User: My target is isoprenyl transferase. What is the site like?

Target sequence: MAAEENSPSAGAQGRSAEAPPPLHVAVVMDGNGRWAKRRGLPRSLGHRAGVEALKRTVSAAPDLNIRWLTVFGFSTENWSRPAAEVAELMALPKRYFESDIARLEREGVRVRVIGRREGLSPELVKLVEDAQARTAHNDRFFLNIAFNYGGQADIADAARRFAEDVAAGRARPEELTEQLFASHLATADSPAPDVIIRPSGEQRLSNFLLWEAAYAELVFQDVLWPDYGAEHLKAALQVFAGRDRRYGAVVADDVLAAG

Starting minibinder: MRTKWVRFRWGDRVFEIRFNAKYFQGARAYVEKNPKGRDVLVLAGRDERGRRVVDRFPPQDEDETFEDFLEELRREGYLRRVA

A model of the two together, with the target as the first chain:
Amino acid sequence: MAAEENSPSAGAQGRSAEAPPPLHVAVVMDGNGRWAKRRGLPRSLGHRAGVEALKRTVSAAPDLNIRWLTVFGFSTENWSRPAAEVAELMALPKRYFESDIARLEREGVRVRVIGRREGLSPELVKLVEDAQARTAHNDRFFLNIAFNYGGQADIADAARRFAEDVAAGRARPEELTEQLFASHLATADSPAPDVIIRPSGEQRLSNFLLWEAAYAELVFQDVLWPDYGAEHLKAALQVFAGRDRRYGAVVADDVLAAG
Amino acid sequence: MRTKWVRFRWGDRVFEIRFNAKYFQGARAYVEKNPKGRDVLVLAGRDERGRRVVDRFPPQDEDETFEDFLEELRREGYLRRVA
């Protein structure tokens, strides 16, 4: 029986048309200090409000077809800030995980903290490693937290790992491809980001995901991170979606209309 | 920055917290309970464009008491007890 002729078009078209690929979204969590200063409040309250914004954003992301979310929490350049501020920033993973890790585990979220462990207290390293181990079996949603992370440092570390492979006889210099190099990056287990969002009005990467940004759409928003939520995430994705459609149509439309 | 102090009550004690009056027009402060029964400081007002702003400050972690939070604010010069 030629049953395949009776079903191929409906099955292929219906499934393909109704299942857009899930997204990887990366966000710089910027503006906590400015948010607090504008309000005449201490910087520590801006950081507290920023943790609440992270919770809202993680909760909203799956409903927006996001399967990988990467957030920038502490950069390698942040070590140069005043010691009191560094201490405040170092406390943020504890605040987030103690308030939210059980929910993340229950809801099928896999947590990864990318970045260097060097310079972090043993207590913080244990907290991070416990959060990763506790959620390692989850595969419904992926949360990457960039902490003590720098794009230049990650690239340098990847290069060093390849050089060590060469020195050990496991690889030759001629074998290096872009794909092999990327397999050494901290983000190797996630697809490349589709969009990188920076709120708070700054229009730059600030050492976030330098290799990975090669083909990502960059979306800049004025909202400060502590005010960030589902509506802002949705708006950023509408900007991203509009840019994709424009390539096919070659039109100069309003970004909001394209979303 | 135009500093303003607004009052809130916590149990039998009264405190004032400072704000930027330019940003928080018609500012109010109060304490509410979250779903876990923990005290949360709420700061509410309107921004420069007249839009409603409500900021909530729940406990930092499982170990922080509301008194620890208020003491932090007091040490930094943003809170004072008035009764």

Model: The site is mostly helical and rich in arginine. The target's Trp35, Leu41, Pro42 and Leu45 offer nonpolar surface, with Arg38, Arg39, Arg48, Arg95, Glu52 and Glu98 among the charged residues. The structures described here, like every gain, loss and tie, are computed rather than measured.

User: Does alanine in place of the binder's Leu43 improve binding?

Model: No, predicted binding is neither better nor worse. Leu43, on the fourth strand, rests against the target's Leu41, while alanine makes no lasting contact. The binder's Phe19 now meets Leu41, which may compensate. The starting sequence remains the best design so far.

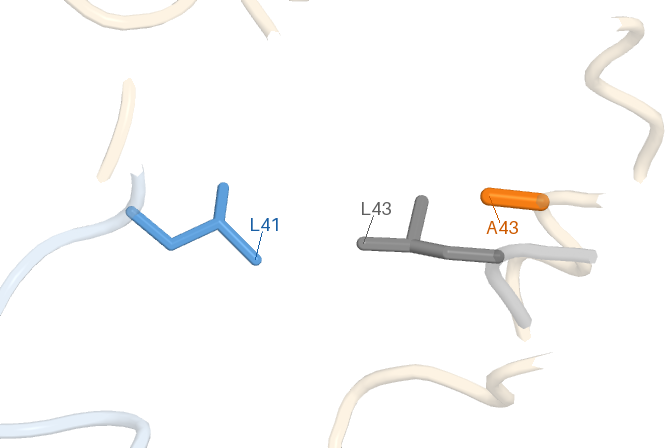
Alanine in place of Leu43 near target Leu41, with the old side chain gray, the new one orange and target residues blue. Each close-up shows one of several predicted models, with close polar atoms joined by dashes; the description keeps to bonds found in a majority of the models.

User: Is the mutant with arginine in place of Phe57 worse than the best design so far?

Model: Yes, it is predicted to be far worse. Phe57, on the fifth strand, lies against the target's Trp35 and Leu45. The mutant has no reliable bound structure, but a positive charge probably suits neither this nonpolar patch nor the arginines around it.

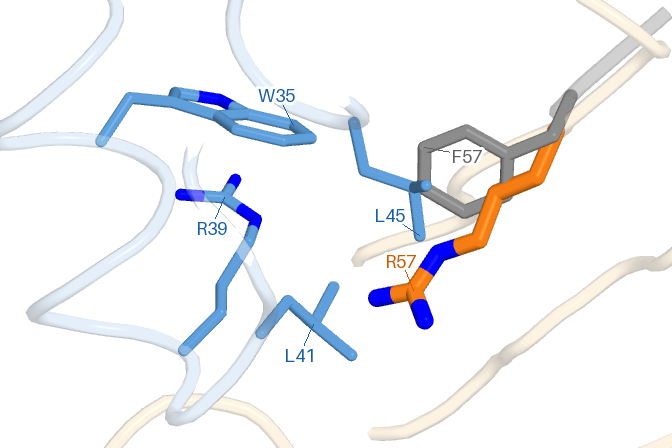
Arginine in place of Phe57, overlaid on the earlier design's pose, with target Trp35, Arg39, Leu41 and Leu45.

User: Would I regret ordering methionine in place of Phe57?

Model: Probably, as predicted binding gets worse. How this mutant sits on the target is uncertain. Methionine is still nonpolar, but its flexible chain may cover the target's Trp35 and Leu45 less well than a flat ring.

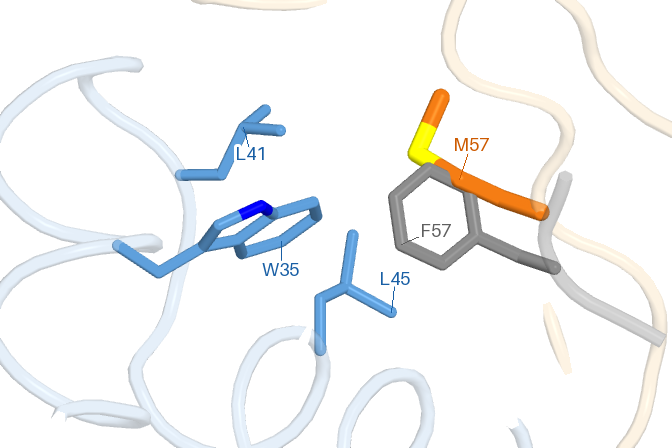
Methionine in place of Phe57, with target Trp35, Leu41 and Leu45.

User: Summarise what asparagine in place of Phe57 does to binding.

Model: Predicted binding is greatly reduced, with no dependable placement on the target. Asparagine is small and polar, an unlikely partner for the target's Trp35 and Leu45. Methionine's milder loss suggests that nonpolar character matters here, with the ring adding something more. Phe57 stays.

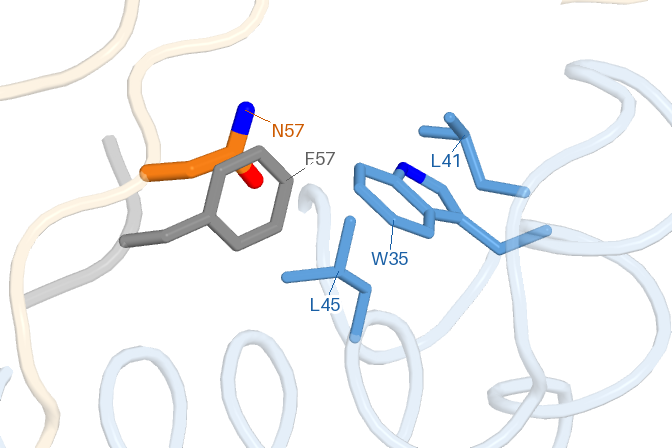
Asparagine in place of Phe57, with target Trp35, Leu41 and Leu45.

User: Aspartate in place of Phe69: keep or toss?

Model: Toss, since modelled binding worsens. Phe69, on the binder's first helix, presses against the target's Leu45 and Arg48. Aspartate could in principle pair with arginine, but no convincing complex emerges. Losing the ring's broad surface is a likely cost.

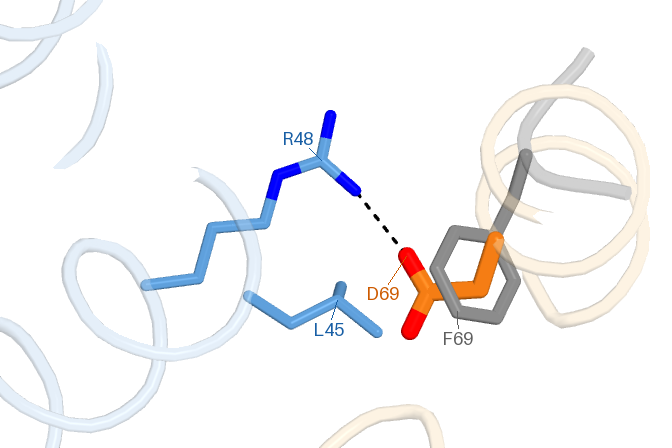
Aspartate in place of Phe69, with target Leu45 and Arg48.

User: Is glutamate in place of Val53 an improvement?

Model: No, it is a predicted regression. Val53, on the fifth strand, only grazes the target's Arg39, and the mutant's placement is too uncertain for contacts to explain the loss. Valine favors strands, so it may be supporting the binder's fold.

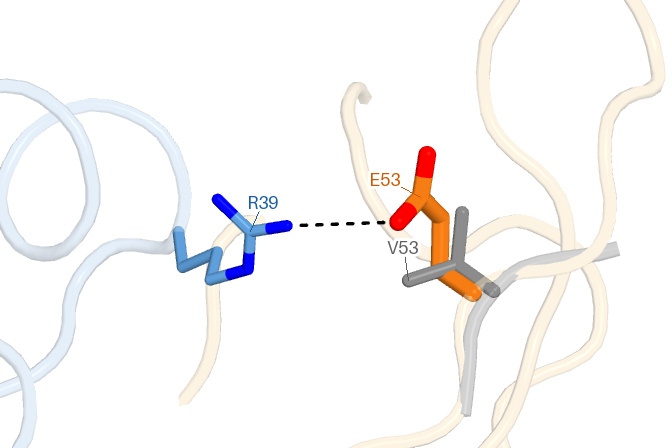
Glutamate in place of Val53, with target Arg39.

User: Does tyrosine in place of Phe24 make binding worse?

Model: No, predicted binding is far better. In its loop, Phe24 leans on the target's Arg39. Tyrosine keeps that contact, adds a hydrogen bond to Arg39 and reaches the target's Leu41. The backbone of the binder's Pro58 also gains a hydrogen bond to target Arg48. Adding a hydroxyl while keeping the ring plausibly helps seat the binder. This becomes the best design so far.

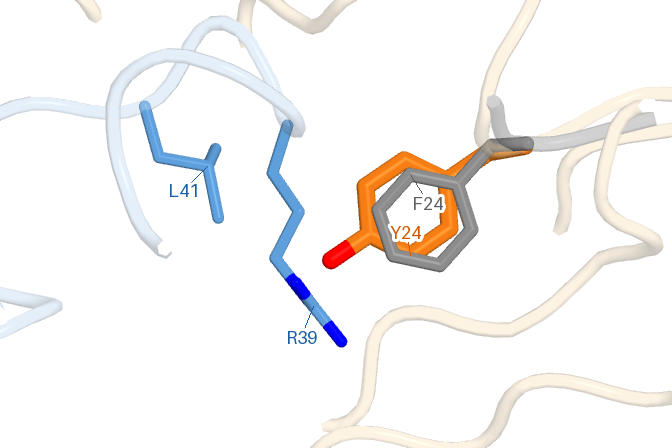
Tyrosine in place of Phe24, with target Arg39 and Leu41.

User: On that background, is aspartate in place of Pro59 something I'd regret?

Model: Probably, because computed binding falls. Pro59, in a loop, just brushes the target's Arg48, whereas aspartate lies against the target's Glu52, another acid. The binder's Glu64 gains a salt bridge to target Arg95, but the contacts just gained by Tyr24 and Pro58 disappear. Charge repulsion or a looser loop could be responsible. Pro59 stays.

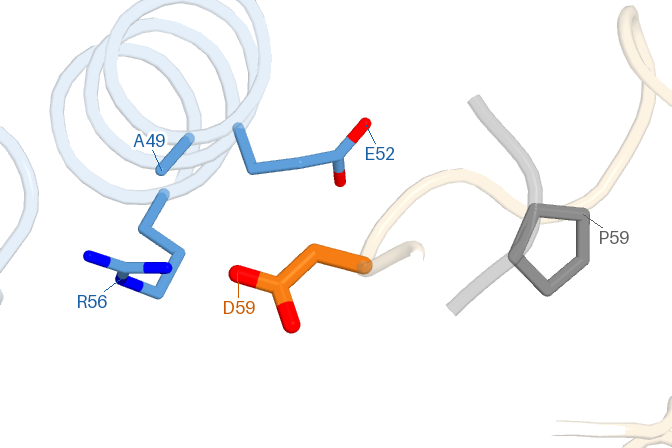
Aspartate in place of Pro59, with the old binder overlaid on the new pose beside target Ala49, Glu52 and Arg56.

User: What is the consequence of glutamate in place of Tyr23?

Model: Binding is predicted to weaken. This loop tyrosine touches the target's Arg39. Glutamate touches both Arg38 and Arg39, yet forms no salt bridge. Despite new contacts elsewhere, the binder's Phe57 loses touch with target Leu41, and Pro58 loses its hydrogen bond to target Arg48. An opposite charge seems a poor trade for the ring, so Tyr23 stays.

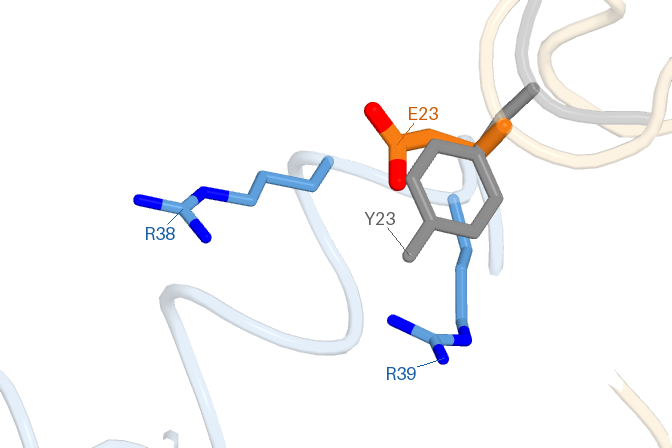
Glutamate in place of Tyr23, with target Arg38 and Arg39.

User: Keep or toss aspartate in place of Met1?

Model: Either, as predicted binding is about the same. Met1 touches the target's Gly40, while aspartate finds no stable partner, and the binder's Gln60 loses a hydrogen bond to target Arg95. Both contacts appear dispensable. The best design so far retains Met1.

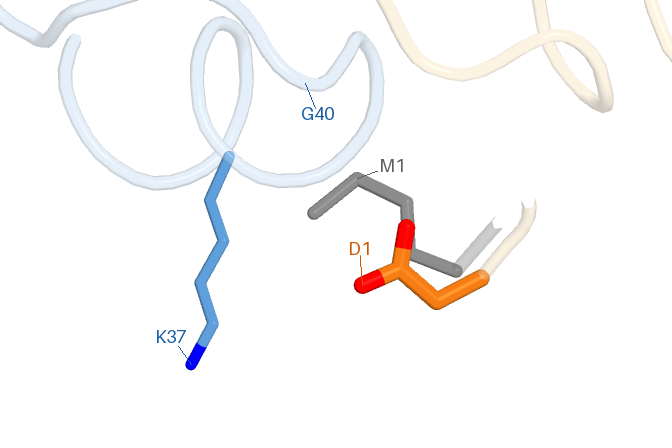
Aspartate in place of Met1, with target Lys37 and Gly40.

User: Does alanine in place of Lys4 represent an improvement?

Model: Yes, predicted binding improves. Neither residue, on the first strand, makes sustained contact with the target. Elsewhere, the binder's Glu72 gains a hydrogen bond to target Ser44 and Pro59 meets target Glu52, while Tyr24 loses its hydrogen bond to target Arg39 and its contact with Leu41. These mixed shifts do not explain the gain, though shedding positive charge may help against an arginine-rich site. Ala4 joins Tyr24 in the best design so far.

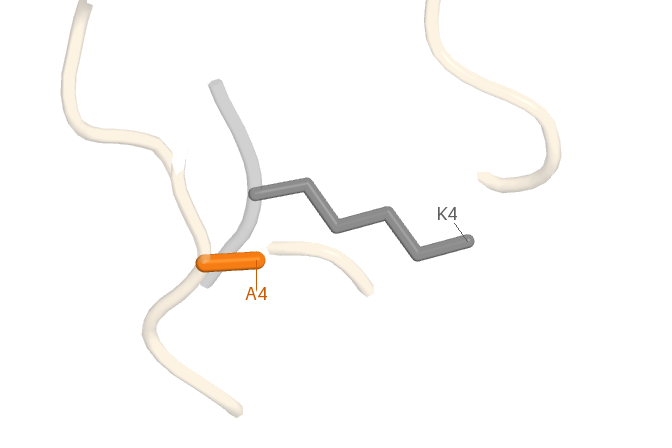
Alanine in place of Lys4, with no target residue close enough to be drawn.

User: Is the mutant with histidine in place of Asn20 worse than that design?

Model: Yes, it is expected to bind less well. Asn20, on the second strand, hydrogen-bonds to the backbone of the target's Arg38 and pairs backbone to backbone with Arg39. Histidine keeps the pairing and touches target Gly40, but loses the bond to Arg38. Its ring probably cannot match the geometry of the smaller amide. Asn20 stays.

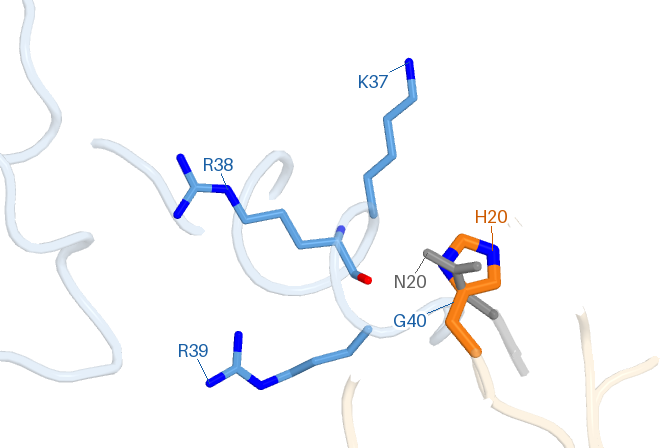
Histidine in place of Asn20, with target Lys37, Arg38, Arg39 and Gly40.

User: Would I regret ordering phenylalanine in place of Leu43?

Model: Probably, since predicted binding is far worse. Leucine sits against the target's Leu41, which phenylalanine hardly reaches despite its size. The binder's Tyr24 regains its hydrogen bond to target Arg39, so contacts alone do not account for so large a drop. Given that alanine is tolerated in the starting design, the likelier problem is a bulky ring crowding its neighbours. Leu43 stays.

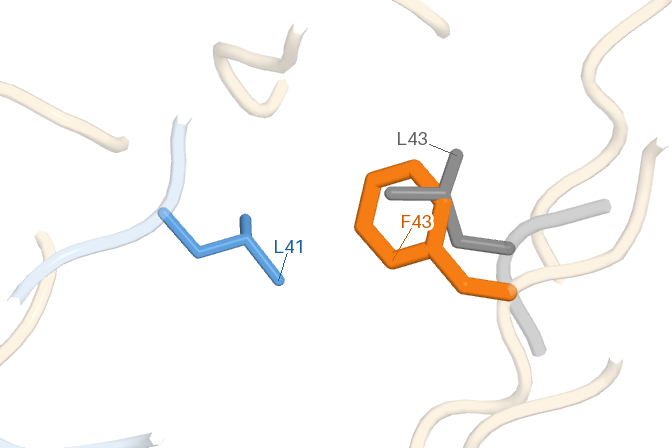
Phenylalanine in place of Leu43, with target Leu41.

User: Summarise the effect of serine in place of Asp61.

Model: Predicted binding is enhanced. In the best design so far, this loop aspartate lies near the target's Glu52, a like charge. Serine instead settles against the target's Glu98. The binder's Pro58 and Gln60 gain contacts with target Glu52 and Arg48 respectively, while Pro59, Glu72 and Leu73 give up some of theirs. A small neutral residue probably eases repulsion beside these acids. Ser61 is carried forward.

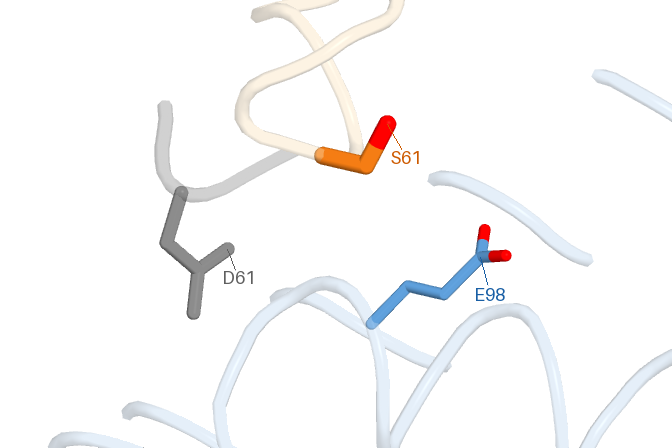
Serine in place of Asp61, with the old binder overlaid on the new pose beside target Glu98.

User: Which design is best overall, and what does this target want?

Model: The best design combines Ala4, Tyr24 and Ser61. It is predicted to bind far better than the start, with a confidently modelled interface.

Final sequence: MRTAWVRFRWGDRVFEIRFNAKYYQGARAYVEKNPKGRDVLVLAGRDERGRRVVDRFPPQSEDETFEDFLEELRREGYLRRVA

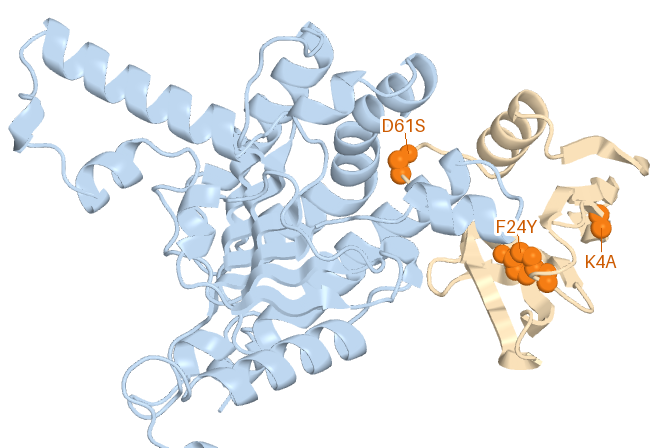
The final complex, with the target pale blue, the binder pale orange and the substituted side chains Ala4, Tyr24 and Ser61 as orange spheres.

The predictions favor aromatic rings over the target's nonpolar surface: the binder's Phe57 on Trp35 and Leu45, and its Phe69 on Leu45 and Arg48. Around the target's Arg38 and Arg39, they favor side chains that combine close contact with hydrogen bonding. The binder's Asn20 bonds to the target backbone there, and in the final complex Tyr23 and Tyr24 both bond to Arg39.

Binder acids also form salt bridges, Asp55 with target Arg39 and Glu64 and Glu72 with target Arg48, though no substitution tests them. Adding acids is no general recipe, since predicted binding falls with one at binder position 23, 53, 59 or 69.

Elsewhere on the binder, the predictions favor neutral serine at 61 and alanine over lysine at 4. They tolerate aspartate at 1 and alanine at 43, but argue against histidine at 20 and, most strongly, a bulky ring at 43 or a polar or charged side chain at 57.